Student: The target is a THAP4-like heme-binding beta-barrel domain-containing protein from Pterygota, possibly just one domain of it: MSIPKELEGKVVSENEAVKPLSWLVGRWRSETGRGSFPTIPTFEFAEELEFFVLGQQPLLNYTAFSFKPGPDVPMHCEKGFLRIKPGTNSLSFMVAHNLGLTVLEEGEVHGNEINLESKNIGRMSFAKDPAVTKLTRQLKLNGDVLEQIVHMETTNTPLTEHLVTKYRKI

The starting design is a 64-residue minibinder: SDREEARELIRAYREGVKDLSPEFAMKFGGYVADTLKKKLANPDSDLTDEDRAAARELIAEIES

The predicted pose of the binder on its target:
């Protein structure tokens, strides 16, 4: 989902509050997406991220879609808002996951690196077990490659799950 | 071989999915289903009739 065309140029160039996050703005497609867990083989997936500015609000809109390898059939979707407290490095990331999970993540931006940790997790009443109890997210831009690393903790597993994805802007 | 790989993926999913977060399970399940579909579509594969039935059952479960 994108902003109305008539707002596009003004929104990107004139939002001073999100300057610490300007490096994230755009659409990103994964070069590699890898999942690992001790009891299963490593596996691959593809993902697209989009961050875009909305008016003068101190936030970026966020969407993500992950896909099977090969033909693009979406599997997982996230939507949300990455908010910055103006004049600081403090972040709040409010995300809804299509698997019936809502997560409030908080952390900081330093240079071209963001580190976030879940503070509150909401769960739909009919979500499948095991329940997610903690999530951490790191986003880092090195040159032209954005890297995201996600760890999750569940009622059955410690914080050890790794999704590692490297993207380029498209 | 397709037989060995299919059996390992089926075993790994069946035995491991209960310990995975829903997101990780969905991503791994997508990979497993896609890989098994490719093996089922390969006319030269060494999958047995039993392997094909097990693969189809798991694909249906993942995609339900």
């Amino acid at each position: 989902m994108s902003i109305p065309k008539e707002l596009e140029g003004k929104v990107v160039s004139e939002n001073e509050a999100v300057k610490p996050l300007s490096w994230l703005v755009g659409r990103w497609r994964s070069e590699t997406g890898r999942g690992s867990f001790p009891t299963i083989p490593t596996f691959e997936f593809a993902e697209e991220l989009e961050f875009f500015v909305l008016g003068q609000q101190p936030l970026l809109n966020y969407t993500a879609f992950s896909f099977k390898p090969g033909p693009d059939v979406p599997m997982h979707c996230e939507k949300g808002f990455l908010r910055i407290k103006p004049g600081t490095n403090s972040l709040s990331f409010m995300v809804a996951h299509n698997l019936g999970l809502t997560v409030l993540e908080e952390g900081e931006v330093h240079g071209n690196e963001i580190n976030l940790e879940s503070k509150n997790i909401g769960r739909m009443s009919f979500a499948k077990d095991p329940a997610v109890t903690k999530l951490t997210r790191q986003l880092k831009l090195n040159g032209d490659v954005l890297e995201q690393i996600v760890h999750m903790e569940t009622t059955n597993t410690p914080l050890t799950e790794h999704l590692v994805t490297k993207y380029r802007k498209i | 071989s397709d037989r060995e790989e299919a059996r390992e993926l089926i075993r790994a999913y069946r035995e491991g999915v209960k310990d995975l977060s829903p997101e990780f399970a969905m991503k791994f399940g997508g990979y497993v289903a896609d890989t098994l579909k490719k093996k089922l579509a390969n006319p030269d594969s060494d999958l047995t009739d039993e392997d094909r039935a097990a693969a189809r059952e798991l694909i249906a479960e993942i995609e339900s």

How does it sit on the target?

Tutor: The structures are predicted, and each binding outcome is computed from their interfaces, not measured. The binder mainly uses helix 2. Its F24, F28 and Y31 gather around target F43, while L20, in the preceding loop, rests against target F37. Binder E23 and M26 lie by target H76, and binder K27 forms a salt bridge with target E47 and a hydrogen bond to target S66. Binder S21 hydrogen-bonds to target E161. This is our first working design.

Student: What does F24Y do?

Tutor: Predicted binding is reduced. Binder F24 nestles among target residues including F37, I40, F43 and L163. Tyrosine adds a hydroxyl, which may be hard to accommodate in this largely nonpolar site. That is an inference, since the mutant cannot be placed reliably.

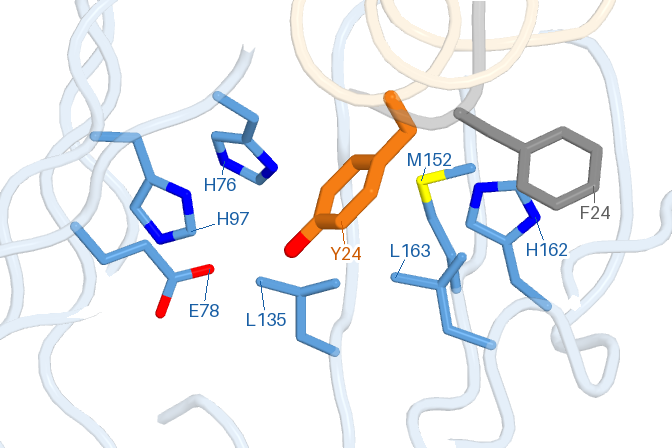
F24Y near target H76, E78 and H97, with the old side chain gray, the new one orange and target residues blue. These views use one predicted model apiece and draw its polar contacts as dashes; the discussion ignores those that don't recur across predictions.

Student: And G30A, further along helix 2?

Tutor: Predicted binding is essentially unchanged. Glycine only grazes target K68 and M75, and alanine only grazes K68, so a methyl group seems to add little. The working design keeps glycine.

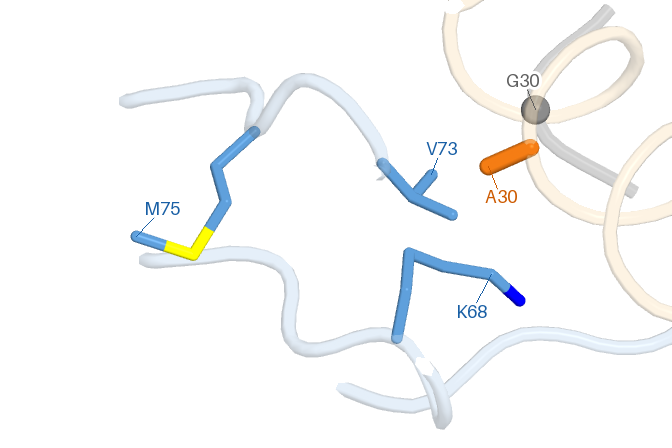
G30A beside target K68, V73 and M75.

Student: How does F28R fare?

Tutor: It underperforms in silico. The ring of binder F28 lies against target I40, P41 and F43, a hydrophobic patch that probably offers little to a charged arginine. No dependable bound arrangement emerges for this mutant.

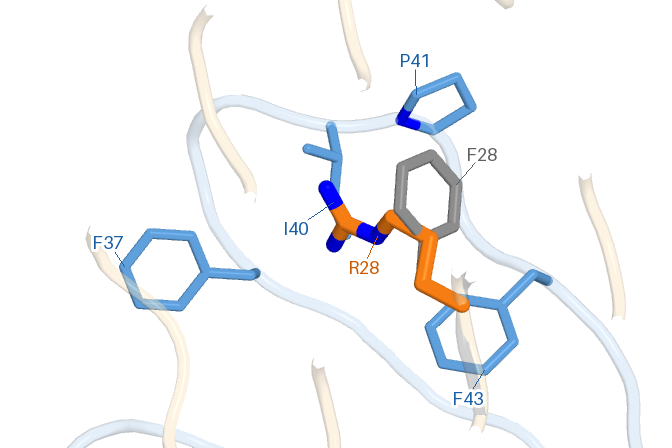
F28R laid onto the earlier pose, with target I40, P41 and F43.

Student: What about D19Y+F28P?

Tutor: Predicted affinity falls sharply, and the binder's placement becomes uncertain. Binder D19, ending helix 1, only brushes the target around N156. Proline at 28 removes the aromatic ring and a backbone hydrogen bond donor within helix 2. It is the likelier culprit, but the substitutions are not separated.

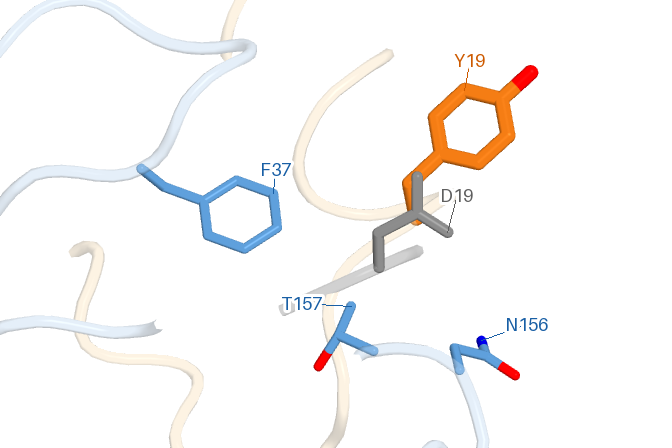
D19Y laid onto the earlier pose, near target F37, N156 and T157.

Student: What happens with E23K+M26Q?

Tutor: Predicted binding is greatly reduced. Binder E23 sits near the like charge of target E78, so lysine might seem attractive. But E23 also contacts target H76 and M152, and glutamine at 26 puts a polar amide where methionine meets target M75, H76 and L99. With no trustworthy model of the pair, either could be responsible.

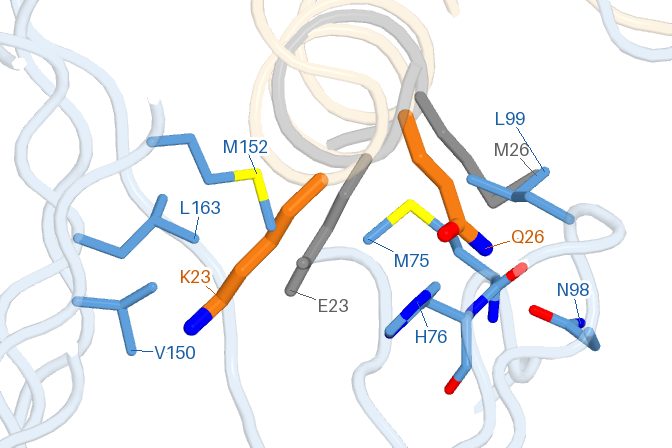
E23K+M26Q laid onto the earlier pose, with target M75, H76, L99 and M152.

Student: And S21M, in the loop?

Tutor: Predicted affinity stays about level. Serine's hydrogen bonds to target E161 give way to methionine's contacts with target H97, L101 and V132, and several neighboring contacts shift. New packing may roughly repay the lost polar bonds. The substitution is not kept.

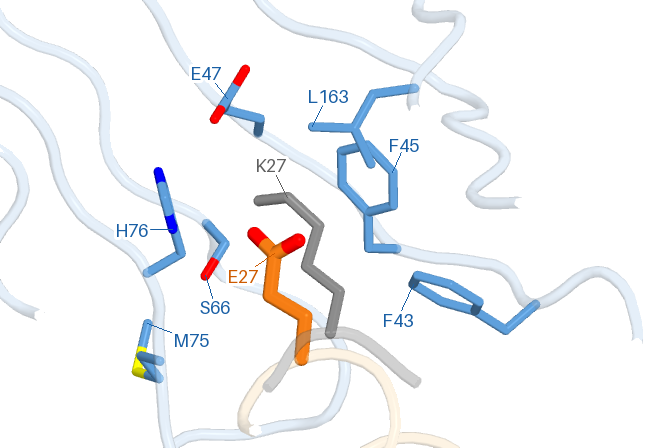
S21M among target H97, L101, V132 and E161.

Student: What does M26R do?

Tutor: This mutant underperforms badly in silico. Methionine offers a flexible, nonpolar chain to target M75, H76 and L99, whereas arginine leaves the binder without a convincing position. The site probably tolerates polar groups poorly, which would also fit the pair containing M26Q.

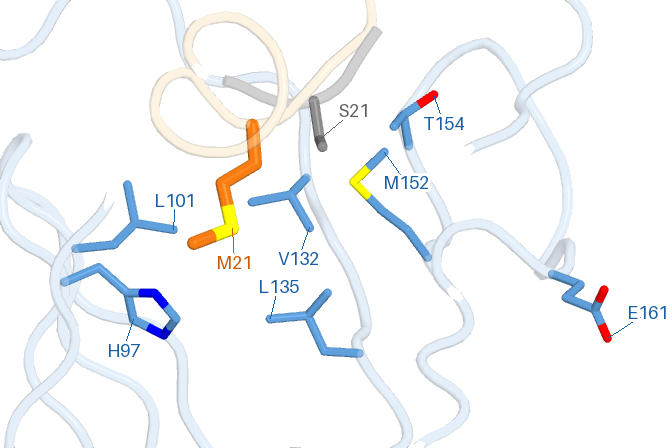
M26R laid onto the earlier pose, beside target M75, H76 and L99.

Student: How about F24V?

Tutor: Predicted binding is greatly improved, and this becomes the working design. Valine touches fewer target residues than phenylalanine, keeping F43 and E161. Elsewhere, binder L20 gains contact with target I40, binder P22 with target K128, and binder K27 with target H76, though a couple of other contacts go. A smaller side chain may let the surrounding segment settle better, consistent with the setback from bulky tyrosine.

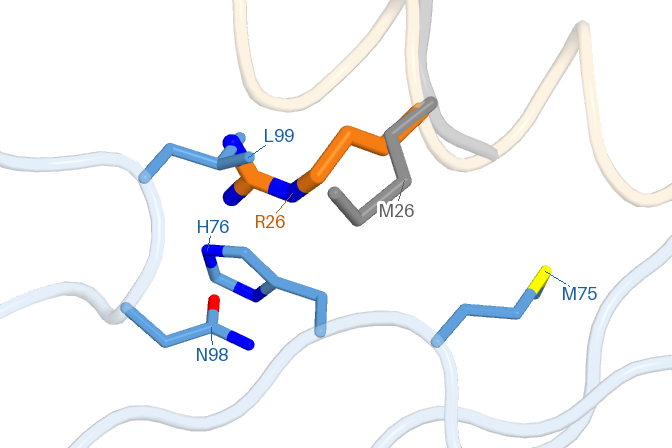

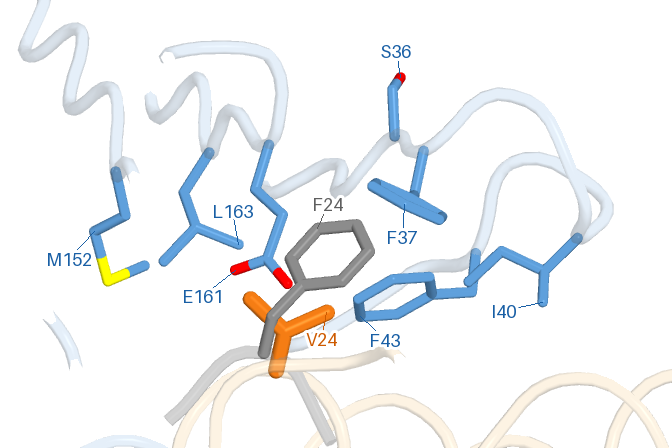

F24V with target F37, I40, F43 and E161.

Student: What comes of G16N+G30Y?

Tutor: Predicted affinity rises. Binder G16 in helix 1 has no lasting target contact, but asparagine hydrogen-bonds to target T39, including its backbone, and leans on target I40. At 30, tyrosine lies against target K68 and M75, which glycine hardly reaches. Either substitution or both may supply the gain, and both join V24 in the working design.

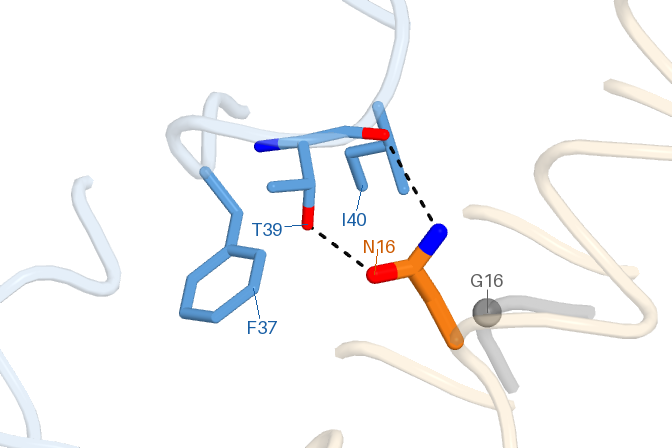
G16N beside target F37, T39 and I40.

Student: And L20Q+F28Q?

Tutor: Predicted binding is much reduced, with no reliable docking. Binder L20 covers target F37 and I40, and binder F28 covers target I40, P41 and F43. Two amides presumably make poor partners for this greasy loop, although their separate costs are unknown.

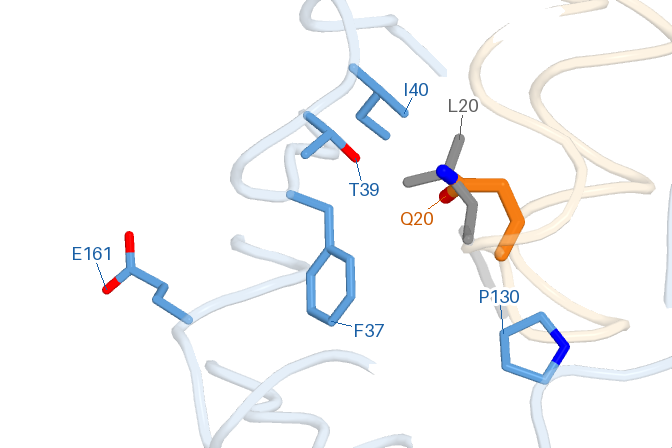
L20Q near target F37, T39 and I40.

Student: How does V24L+K27F compare?

Tutor: It underperforms the working design by a wide margin in silico. Leucine keeps target F43 and trades E161 for F37 and H162. Phenylalanine at 27 retains lysine's packing partners and adds target L163, but cannot hydrogen-bond to target S66. This pair alone cannot apportion the loss.

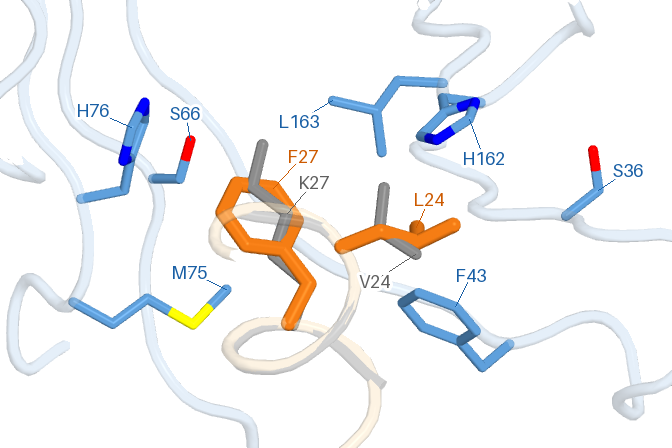
V24L+K27F with target F43, S66, H162 and L163.

Student: What about K27F by itself?

Tutor: Predicted affinity again falls steeply, so the loss does not require V24L. The ring touches target F43, F45, M75 and H76, as lysine does, but the hydrogen bond to S66 disappears, as does binder D19's side-chain contact with target N156. The site seems to suit a slender chain with a charged tip.

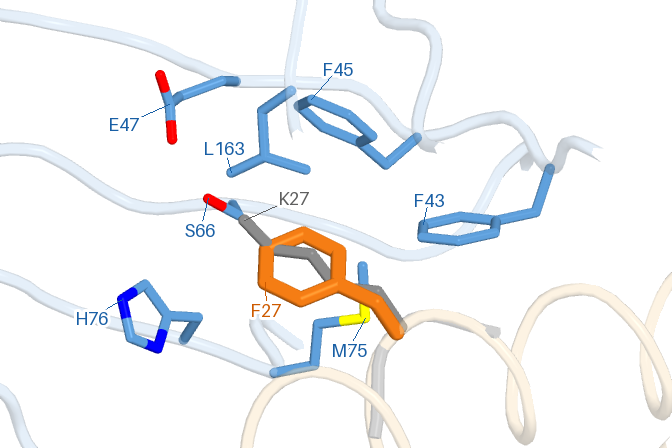
K27F among target F43, F45, E47 and S66.

Student: What does E8I+Y30R give?

Tutor: A large reduction in predicted binding, and no clear bound position. Binder E8 in helix 1 only skims target P41, whereas binder Y30 rests on target K68 and M75. Arginine would bring positive charge near K68, a plausible penalty, though E8I may contribute.

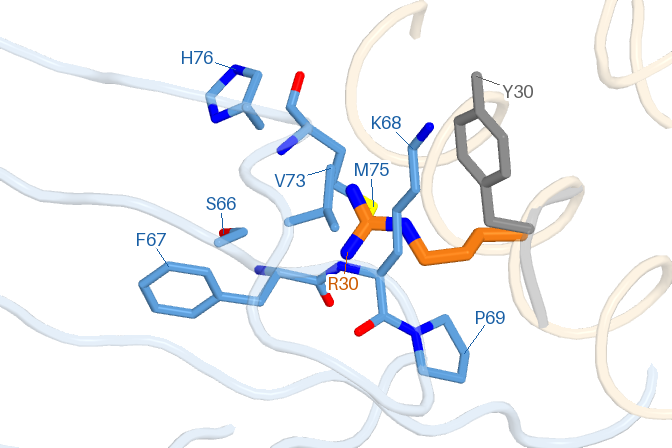
Y30R laid onto the earlier pose, near target K68, P69 and M75.

Student: And E23Y+Y30R?

Tutor: This pair also underperforms heavily in silico. Tyrosine at 23 removes the like charge near target E78 and extends its contacts from H76 to L99, M152 and L163. Arginine at 30, however, has no stable hold on the target. Both pairs cast suspicion on Y30R, but neither isolates it.

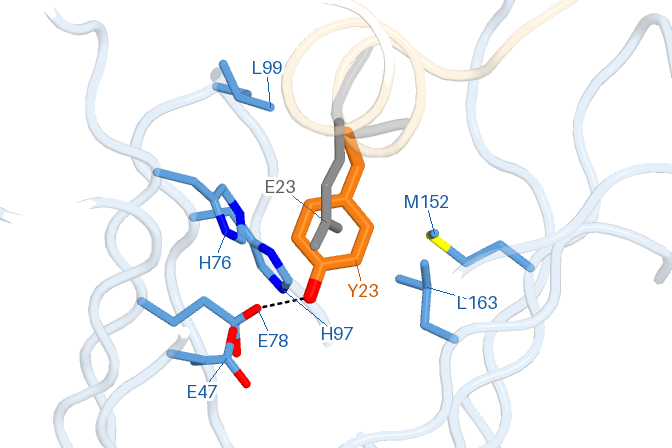
E23Y with target H76, E78, L99 and M152.

Student: What happens with K27S+D34I?

Tutor: Predicted binding is strongly reduced. The short serine keeps only target F43, losing F45, M75, H76 and the bond to S66. Binder position 34, later in helix 2, shifts from target P69 to K68. Losing lysine's reach is a likely cause, but isoleucine's share is unknown.

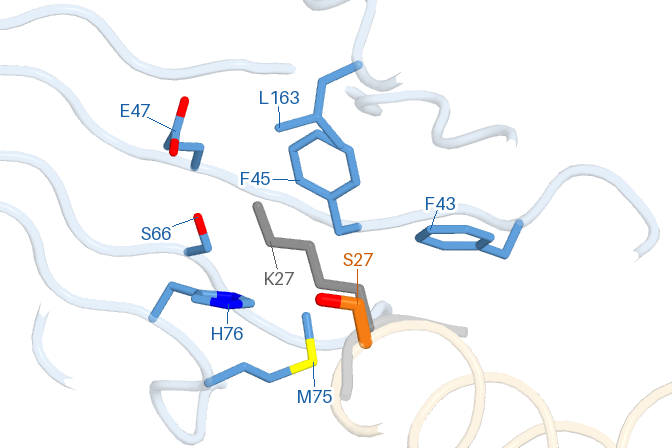
K27S near target F43, F45, S66 and H76.

Student: How does K27Y do?

Tutor: Predicted affinity falls a long way. Tyrosine keeps lysine's packing partners and even hydrogen-bonds to target S66, so these contacts do not explain the drop, and that bond alone is not enough. Lysine's flexibility or charge may matter, although its salt bridge to target E47 is no longer seen in the working design. Binder D19 also loses its hold on target N156.

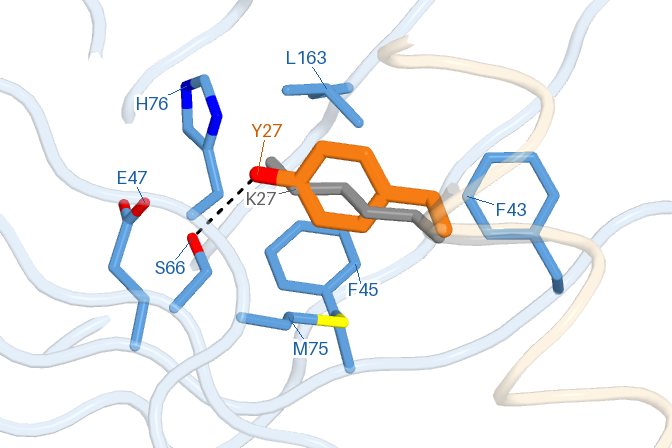
K27Y among target F43, F45, E47 and S66.

Student: Which design comes out best overall?

Tutor: The one carrying G16N+F24V+G30Y, which far outperforms the start in silico and has a confidently predicted interface: SDREEARELIRAYRENVKDLSPEVAMKFGYYVADTLKKKLANPDSDLTDEDRAAARELIAEIES

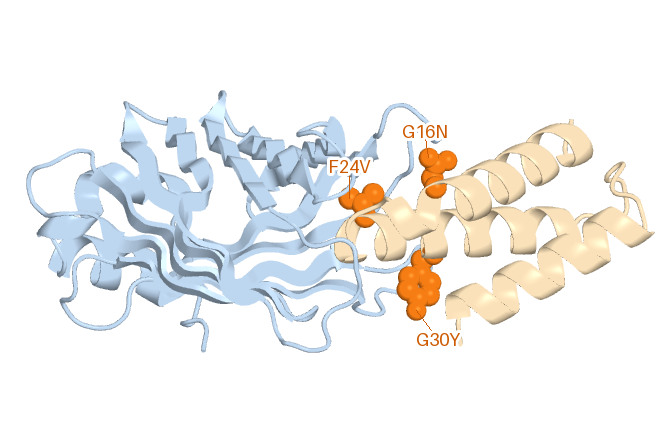
The final complex, with the target pale blue, the binder pale orange and the side chains from G16N+F24V+G30Y as orange spheres.

Student: So what does this target want from a binder?

Tutor: The predictions favor nonpolar side chains along the target loop from F37 to F43: binder L20, F28 and a compact valine at 24, with aromatic Y31 alongside. They also favor methionine at 26 against target M75 and L99, and lysine at 27 reaching target S66. At the edges, asparagine at 16 bonding to target T39 and tyrosine at 30 over target K68 and M75 help as a pair. Position 21 accepts serine or methionine.

They disfavor aromatic rings at 24 or 27 and arginine at 26 or 28. Paired substitutions also warn, less firmly, against glutamine at 20, 26 or 28, proline at 28, serine at 27 and arginine at 30. Fit appears to matter more than how many target residues a side chain touches.